Engineer: The target is a response regulator from Hyphomicrobiales, possibly just one domain of it: MIGRRILIVEDEYLLAEDLRRYLVLAGAVVVGPAPRLGRAQALIADEAQIDAAVLDVNLAGEPVFPVAEALAVRDVPFVFVSGFDRSTLPPSLSERPLLQKPVDFETLRQVLTDLLRERQEAGPRGETR

The starting nanobody, numbered sequentially along its chain, is: QVQLQESGGGLVQAGGSLRLSCAASGNIISTNPSGWYRQAPGKEREFVAGIISDSFTLYADSVKGRFTISRDNAKNTVYLQMNSLKPEDTAVYYCAVLTGIGRSNPDDSAYWGQGTQVTVSS

Predicted structure:
Amino acid sequence: MIGRRILIVEDEYLLAEDLRRYLVLAGAVVVGPAPRLGRAQALIADEAQIDAAVLDVNLAGEPVFPVAEALAVRDVPFVFVSGFDRSTLPPSLSERPLLQKPVDFETLRQVLTDLLRERQEAGPRGETR
Amino acid sequence: QVQLQESGGGLVQAGGSLRLSCAASGNIISTNPSGWYRQAPGKEREFVAGIISDSFTLYADSVKGRFTISRDNAKNTVYLQMNSLKPEDTAVYYCAVLTGIGRSNPDDSAYWGQGTQVTVSS
Repeated sequence: MIGRRILIVEDEYLLAEDLRRYLVLAGAVVVGPAPRLGRAQALIADEAQIDAAVLDVNLAGEPVFPVAEALAVRDVPFVFVSGFDRSTLPPSLSERPLLQKPVDFETLRQVLTDLLRERQEAGPRGETR
Repeated sequence: QVQLQESGGGLVQAGGSLRLSCAASGNIISTNPSGWYRQAPGKEREFVAGIISDSFTLYADSVKGRFTISRDNAKNTVYLQMNSLKPEDTAVYYCAVLTGIGRSNPDDSAYWGQGTQVTVSS
């Protein structure tokens, strides 16, 4: 993860700080943490480079899904963290990687490493059949 | 079942303007994020602009201040207004509507248009 820019969207201060410290020790540059939807949206609109993101599904009563959609439009990979299973996600997002809390940081590192390795975009799809 | 058709491309002089349209055959524009992407010969496809909602739009740094994405939900159409065009903007432009971000088959995660050529001469 050396030099990779990772957005953290997480409203729980202690978890957000633990995530930040862990990713910095792994060599990443942390964008955020963003504790609220509006801050996350501003970061996505303003930051030229975001390589991957960690998104808490339970963001202080705010819907995280506009953040996920913005990242998808920018072709930025992300992983959800949640105290719940996938049933709390809309169908359009339900197949994204999800880690249950309490977060195993080594598992998170591995998921992010895999996402960063595989972020290469597919070519344009022009055929409709 | 849904098809996307881009239009509005063509040849234009540097400093000129073009407006691209992306019409959807189904009612998918108002409820899904949309984007414009471009690919120049020998280069990878790159993000140009996205619309998440009418109040949340995104732009690549290279086009900020020159390009504007918008949509007309009643017409199921997404637009890209391109002003102050430069030779570097020459590319095939594609629209996409992202309806299934997490689907198991990547080919089912978005609808893509066939592309429209934009050529900016100096």

Analyst: All structures and binding outcomes here are computed, not measured.

Engineer: Does the nanobody variant Phe56→Asn/Leu58→Tyr/Gly100→Gln retain less affinity than its parent, the starting design?

Analyst: Yes, far less is predicted. In the parent's CDR2, Phe56 rests against target Gln41 and Ala70, and Leu58 against target Ile44, Ala45, Ala70 and Arg74. The variant cannot be placed reliably. Polar Asn and bulky Tyr may spoil that hydrophobic fit, though CDR3's Gly100 changes too.

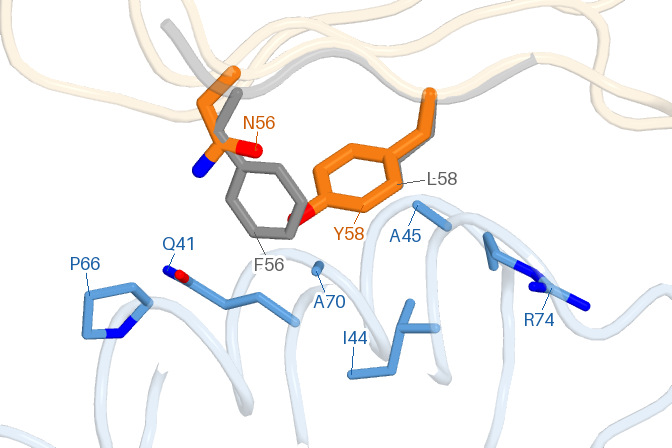
Leu58→Tyr/Phe56→Asn laid onto the parent's pose near target Gln41, Ile44 and Ala70, with old side chains gray, new ones orange and target residues blue. Throughout, dashed lines are the polar contacts of just the one model drawn; a bond that most other predictions lack is treated as absent in the text.

Engineer: Is Ser34→Val/Gly100→Thr a stronger or weaker binder than the parent?

Analyst: Neither, it is predicted to be about on par. Binder Ser34 and Gly100 only graze target Val73 and Ser92, respectively, and their replacements make no lasting contact. Binder Pro33 loses its contact with Val73, apparently at little cost. The parent stays.

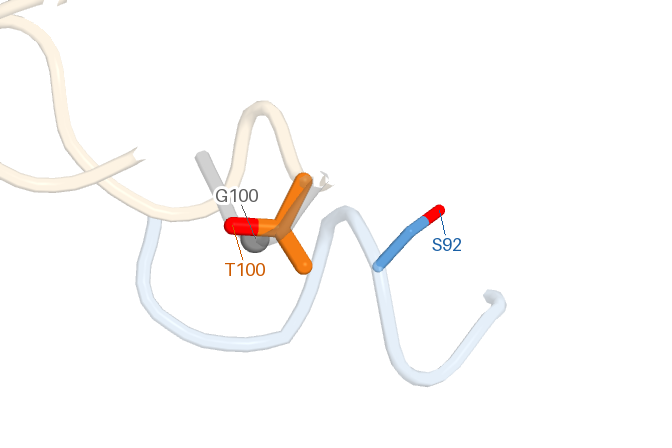
Gly100→Thr beside target Ser92.

Engineer: Where does Ile29→Val/Asp108→Glu/Ser109→Arg stand relative to the parent?

Analyst: Far ahead in predicted binding, so it becomes the parent. None of the old residues holds the target steadily, nor does Val29. In CDR3, Arg109 now lies against target Arg96, and Glu108 nears target Glu95. Both pair like charges, which hardly explains a gain. Binder Ile101 and Trp112 gain contacts with target Ala68 and Glu127, respectively, so the loop may sit better, but no single mutation can be credited.

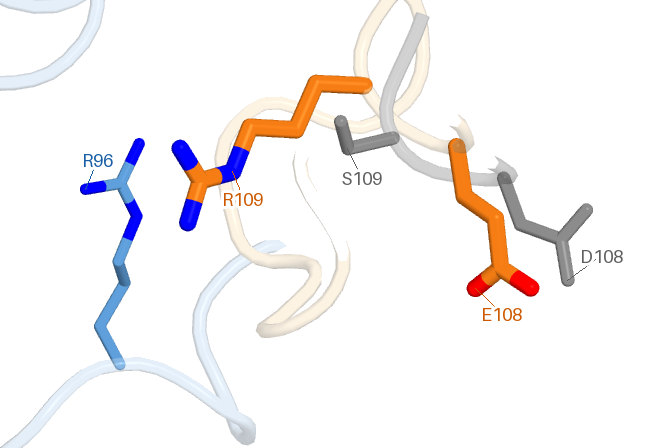
Ser109→Arg/Asp108→Glu near target Arg96.

Engineer: Does Leu98→Tyr/Asp107→Gln retain less affinity than this parent?

Analyst: No, it is predicted to hold more, and both mutations carry forward. Binder Asp107 sits near target Glu127, and neutral Gln plausibly relieves that repulsion while making no steady contact itself. Tyr98 keeps Leu's contact with target Val73 but loses Ala72. Binder Gly102's backbone hydrogen bond to target Arg96 also goes, as does Trp112's contact with Glu127, so added contact is an unlikely explanation.

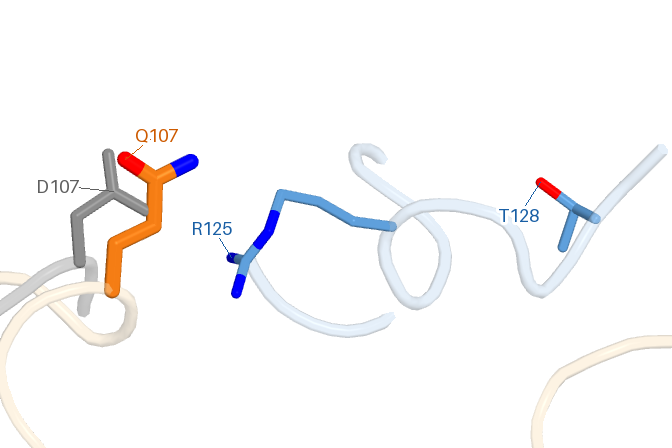
Asp107→Gln with target Arg125 and Thr128.

Engineer: Is Gly102→Asp/Pro106→Ser stronger or weaker than the parent?

Analyst: Much weaker, by prediction. Binder Gly102 makes backbone-to-backbone hydrogen bonds with target Ser92 and Glu95, while Pro106 has no steady contact. The variant finds no convincing placement. Asp could be repelled by Glu95, and losing proline could loosen CDR3.

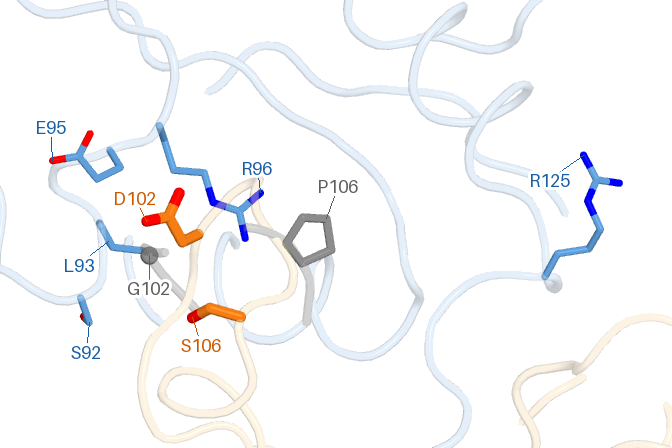
Gly102→Asp/Pro106→Ser near target Ser92, Glu95 and Arg96.

Engineer: How does Gly102→Tyr/Arg103→Ser/Gln107→Gly compare with the parent?

Analyst: It falls behind in predicted binding. The pose shifts, and Tyr102 trades glycine's backbone bonds for contacts with target Ala68, Phe78, Phe80, Ser92, Leu93 and Arg96. Binder Arg103's salt bridge to target Glu95 goes, leaving Ser only brushing it; position 107 stays unengaged. The new packing apparently cannot repay those losses.

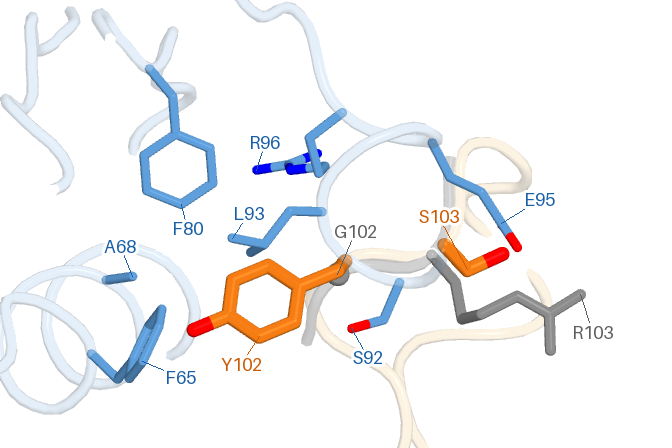
Gly102→Tyr/Arg103→Ser with target Phe80, Leu93 and Glu95.

Engineer: Does Gly50→Met/Leu58→Trp/Gln107→Glu retain less affinity than the parent?

Analyst: Yes, far less is expected, and no dependable pose emerges. Binder Gly50 just skims target Val73, and Leu58 already nestles against the helix bearing Ile44, so larger residues may crowd both sites. Glu107 also restores a negative charge.

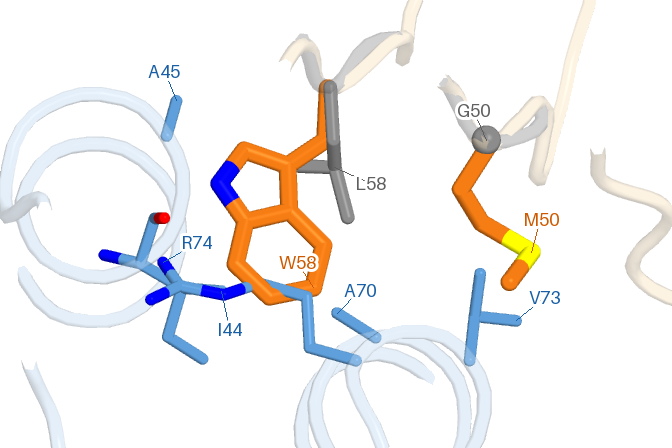
Leu58→Trp/Gly50→Met laid onto the parent's pose near target Ile44, Ala70 and Val73.

Engineer: Is Phe56→Met/Leu58→Thr a stronger or weaker binder?

Analyst: Far weaker than the parent in the prediction, with its placement uncertain. Flexible Met lacks the ring that meets target Gln41 and Ala70, and Thr is shorter and more polar than Leu. With only these positions changed, the pair seems to need a particular hydrophobic shape.

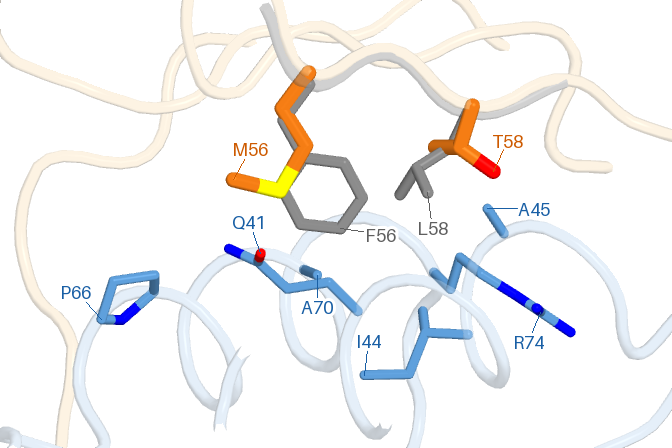
Leu58→Thr/Phe56→Met laid onto the parent's pose near target Gln41, Ile44 and Ala70.

Engineer: Where does Gly102→Lys/Ser104→Lys/Gln107→Trp stand against the parent?

Analyst: Far behind, as modelled. Binder Ser104 hydrogen-bonds to target Glu95 through both backbone and side chain, whereas Lys104 hardly reaches it. Lys102 loses glycine's backbone bonds, and Trp107 finds no steady partner. The pose shifts and binder Arg103's salt bridge breaks, suggesting that Glu95 needs precise geometry more than extra positive charge.

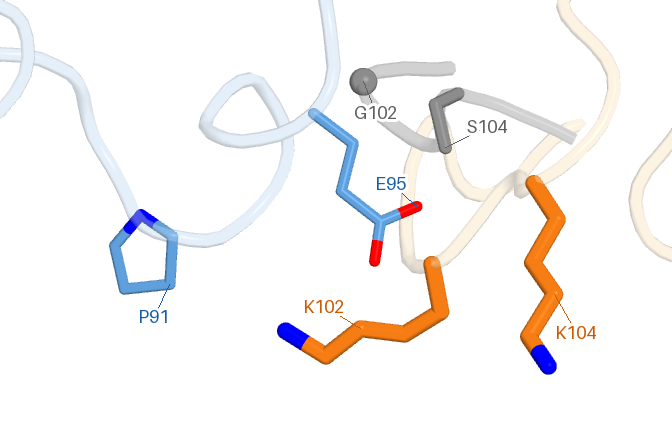
Gly102→Lys/Ser104→Lys near target Pro91 and Glu95, with the parent laid onto the new pose.

Engineer: Does Gly35→Leu/Arg109→Asn retain less affinity than the parent?

Analyst: Yes, predicted affinity drops sharply, and the pose is unresolved. Binder Gly35 lies at the edge of target Val73, where Leu may not fit. Asn also removes the long Arg109 side chain that leans on target Arg96. Either could be responsible.

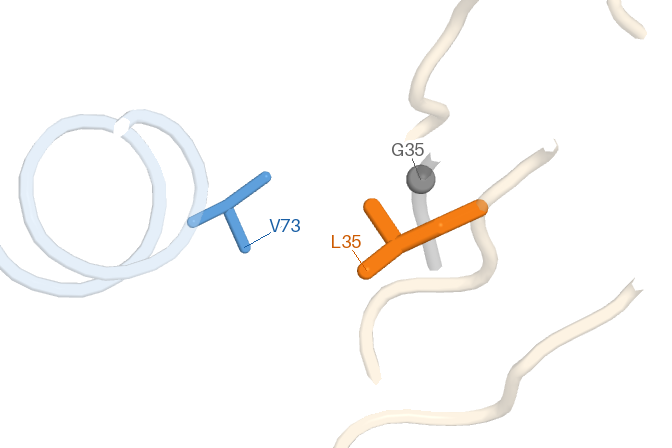
Gly35→Leu beside target Val73.

Engineer: Is Pro33→Gly/Gly35→Asp/Arg109→Tyr stronger or weaker than the parent?

Analyst: It is predicted to be much weaker, with no trustworthy pose. In CDR1, Pro33's ring meets target Glu69 and Val73, which glycine cannot mimic, and Asp35 would put a charge beside that hydrophobic valine. Binder Arg109 is replaced too, so the cause stays open.

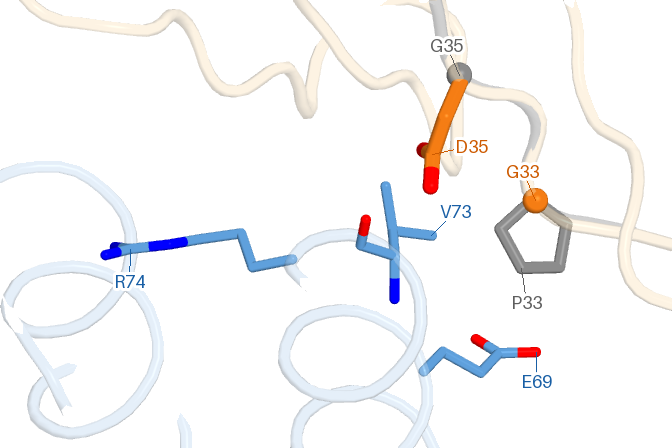
Pro33→Gly/Gly35→Asp laid onto the parent's pose near target Glu69, Val73 and Arg74.

Engineer: Where does Tyr98→Phe/Gly102→Val stand?

Analyst: Far behind the parent in computed binding. Phe98 keeps the contact with target Val73, while Val102 swaps the backbone bonds for contact with target Phe65 and Phe80. The pose shifts, and binder Ile101 loses target Ala68, Leu93 and its hydrogen bond to Arg96. New salt bridges, binder Arg103 to target Glu69 and binder Glu108 to target Arg96, do not compensate. Valine's branching close to the backbone may distort the loop.

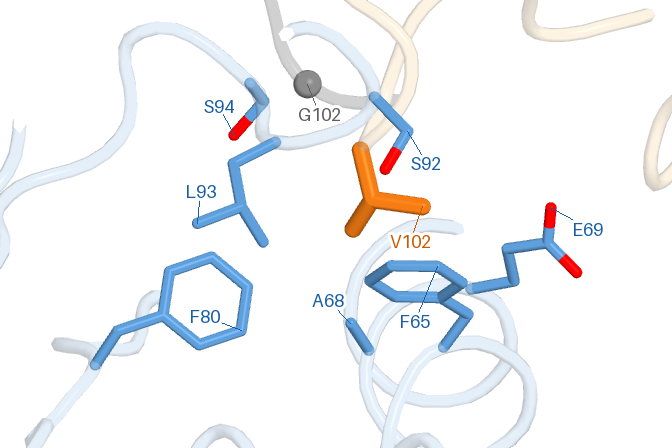
Gly102→Val near target Phe65, Phe80 and Ser92.

Engineer: Does Phe56→Gln/Leu58→Tyr/Gly102→Leu retain less affinity than the parent?

Analyst: Yes, far less is predicted, and the binder has no clear placement. As in the first step, a polar residue and a tyrosine replace the CDR2 pair covering target Ala70. That makes the pair suspect, although Leu102 could also disturb the backbone bonds.

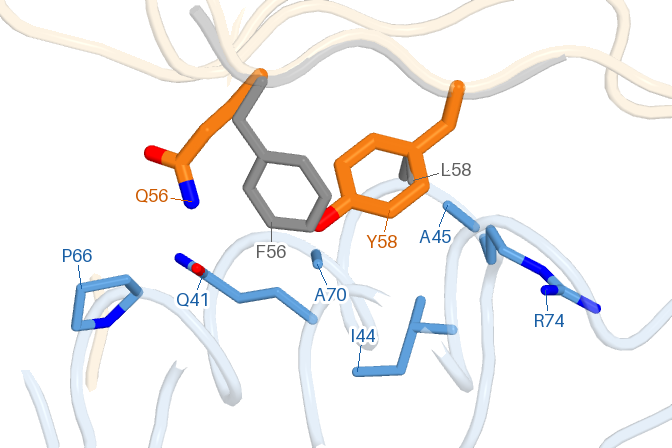
Leu58→Tyr/Phe56→Gln laid onto the parent's pose near target Gln41, Ile44 and Ala70.

Engineer: Is Ser34→Val/Gly102→Asn stronger or weaker than the parent?

Analyst: Much weaker, the prediction says. Val34 grazes target Val73 just as Ser does, but Asn102 loses glycine's bonds and holds nothing steadily. The pose moves, and binder Pro33, Ile101 and Arg103 lose their holds on target Val73, Ala72 and Glu95, respectively. Val34 is tolerated in the second step, so Asn102 is the likelier cause.

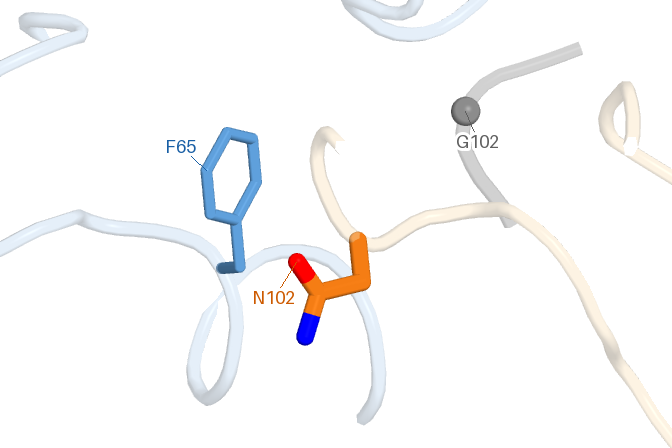
Gly102→Asn near target Phe65, with the parent laid onto the new pose.

Engineer: Where does Gly102→Leu/Ser104→Ala stand relative to the parent?

Analyst: About level in predicted binding, so the parent stays. Leu102 gives up the backbone bonds but settles against target Phe80, Ser92, Leu93 and Arg96 without shifting the pose. Ala104 loses the side-chain hydrogen bond to target Glu95 and keeps the backbone one. Leucine's packing seems to offset these losses and a few neighboring ones, which points further to CDR2 in the Phe56→Gln variant.

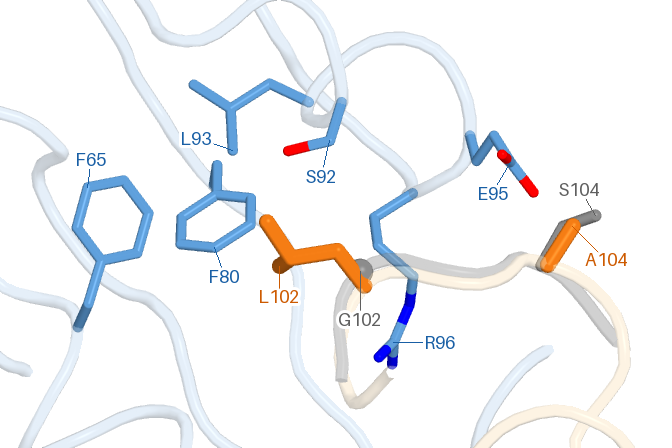
Gly102→Leu/Ser104→Ala with target Phe80, Leu93 and Glu95.

Engineer: Does Ser34→Ala/Phe56→Val/Thr57→Asn retain less affinity than the parent?

Analyst: Yes, far less is predicted. Val56 loses target Ala70 and only skims Gln41. Asn57 loses threonine's faint touch on target Ala45, while Ala34 still grazes target Val73. Binder Tyr98 and Trp112 gain contacts with target Ala72 and Pro124, but the missing Phe56 ring probably outweighs them.

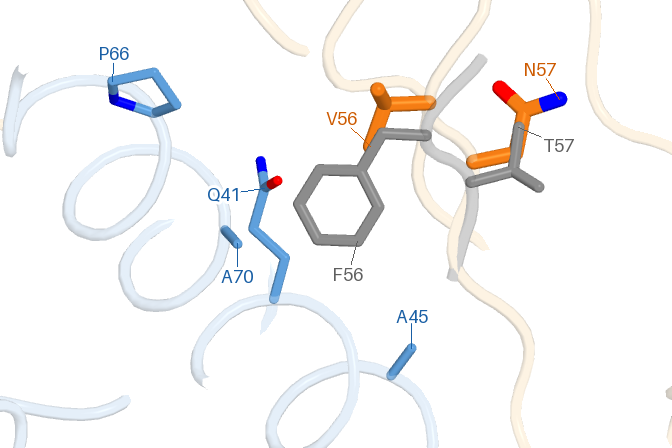
Phe56→Val/Thr57→Asn near target Gln41, Ala45 and Ala70.

Engineer: Which design is best overall?

Analyst: The one carrying Ile29→Val/Leu98→Tyr/Asp107→Gln/Asp108→Glu/Ser109→Arg, predicted to bind far better than the start, with a confidently modelled interface: QVQLQESGGGLVQAGGSLRLSCAASGNIVSTNPSGWYRQAPGKEREFVAGIISDSFTLYADSVKGRFTISRDNAKNTVYLQMNSLKPEDTAVYYCAVYTGIGRSNPQERAYWGQGTQVTVSS

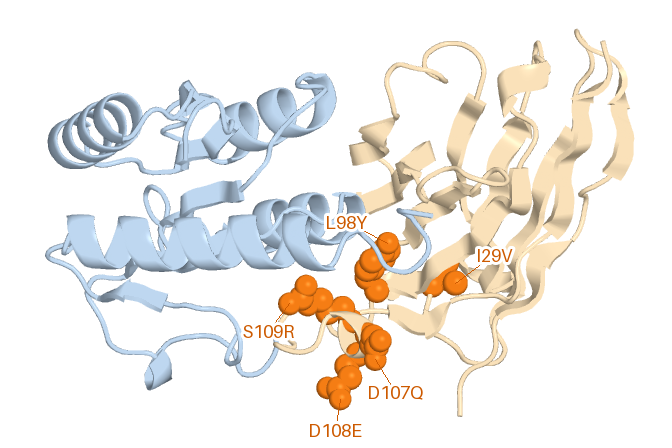
The final complex, target pale blue and binder pale orange, with side chains that differ from the start as orange spheres.

Engineer: What does this target want from a binder?

Analyst: The predictions favor hydrophobic cover over its helices. Binder Pro33, Phe47, Ile52 and Tyr98 surround target Val73, and Tyr37 hydrogen-bonds to that residue's backbone. Aromatic Phe56 and aliphatic Leu58 cover target Gln41, Ile44, Ala45 and Ala70, and binder Ile101 bridges target Ala68, Ala72 and Leu93.

At the target's Ser92 to Arg96 loop, they favor backbone bonds from binder Gly102, a salt bridge from Arg103 and a small residue at 104. Leucine at 102 is tolerated alongside Ala104. Neutral Gln107, Glu108 and Arg109 belong to the favored design, though their separate contributions are unknown.

They argue against replacing binder Phe56 or Leu58, enlarging Gly35 or Gly50, and putting charged, polar or beta-branched residues at 102, with the caveat that each of these mutations comes with others.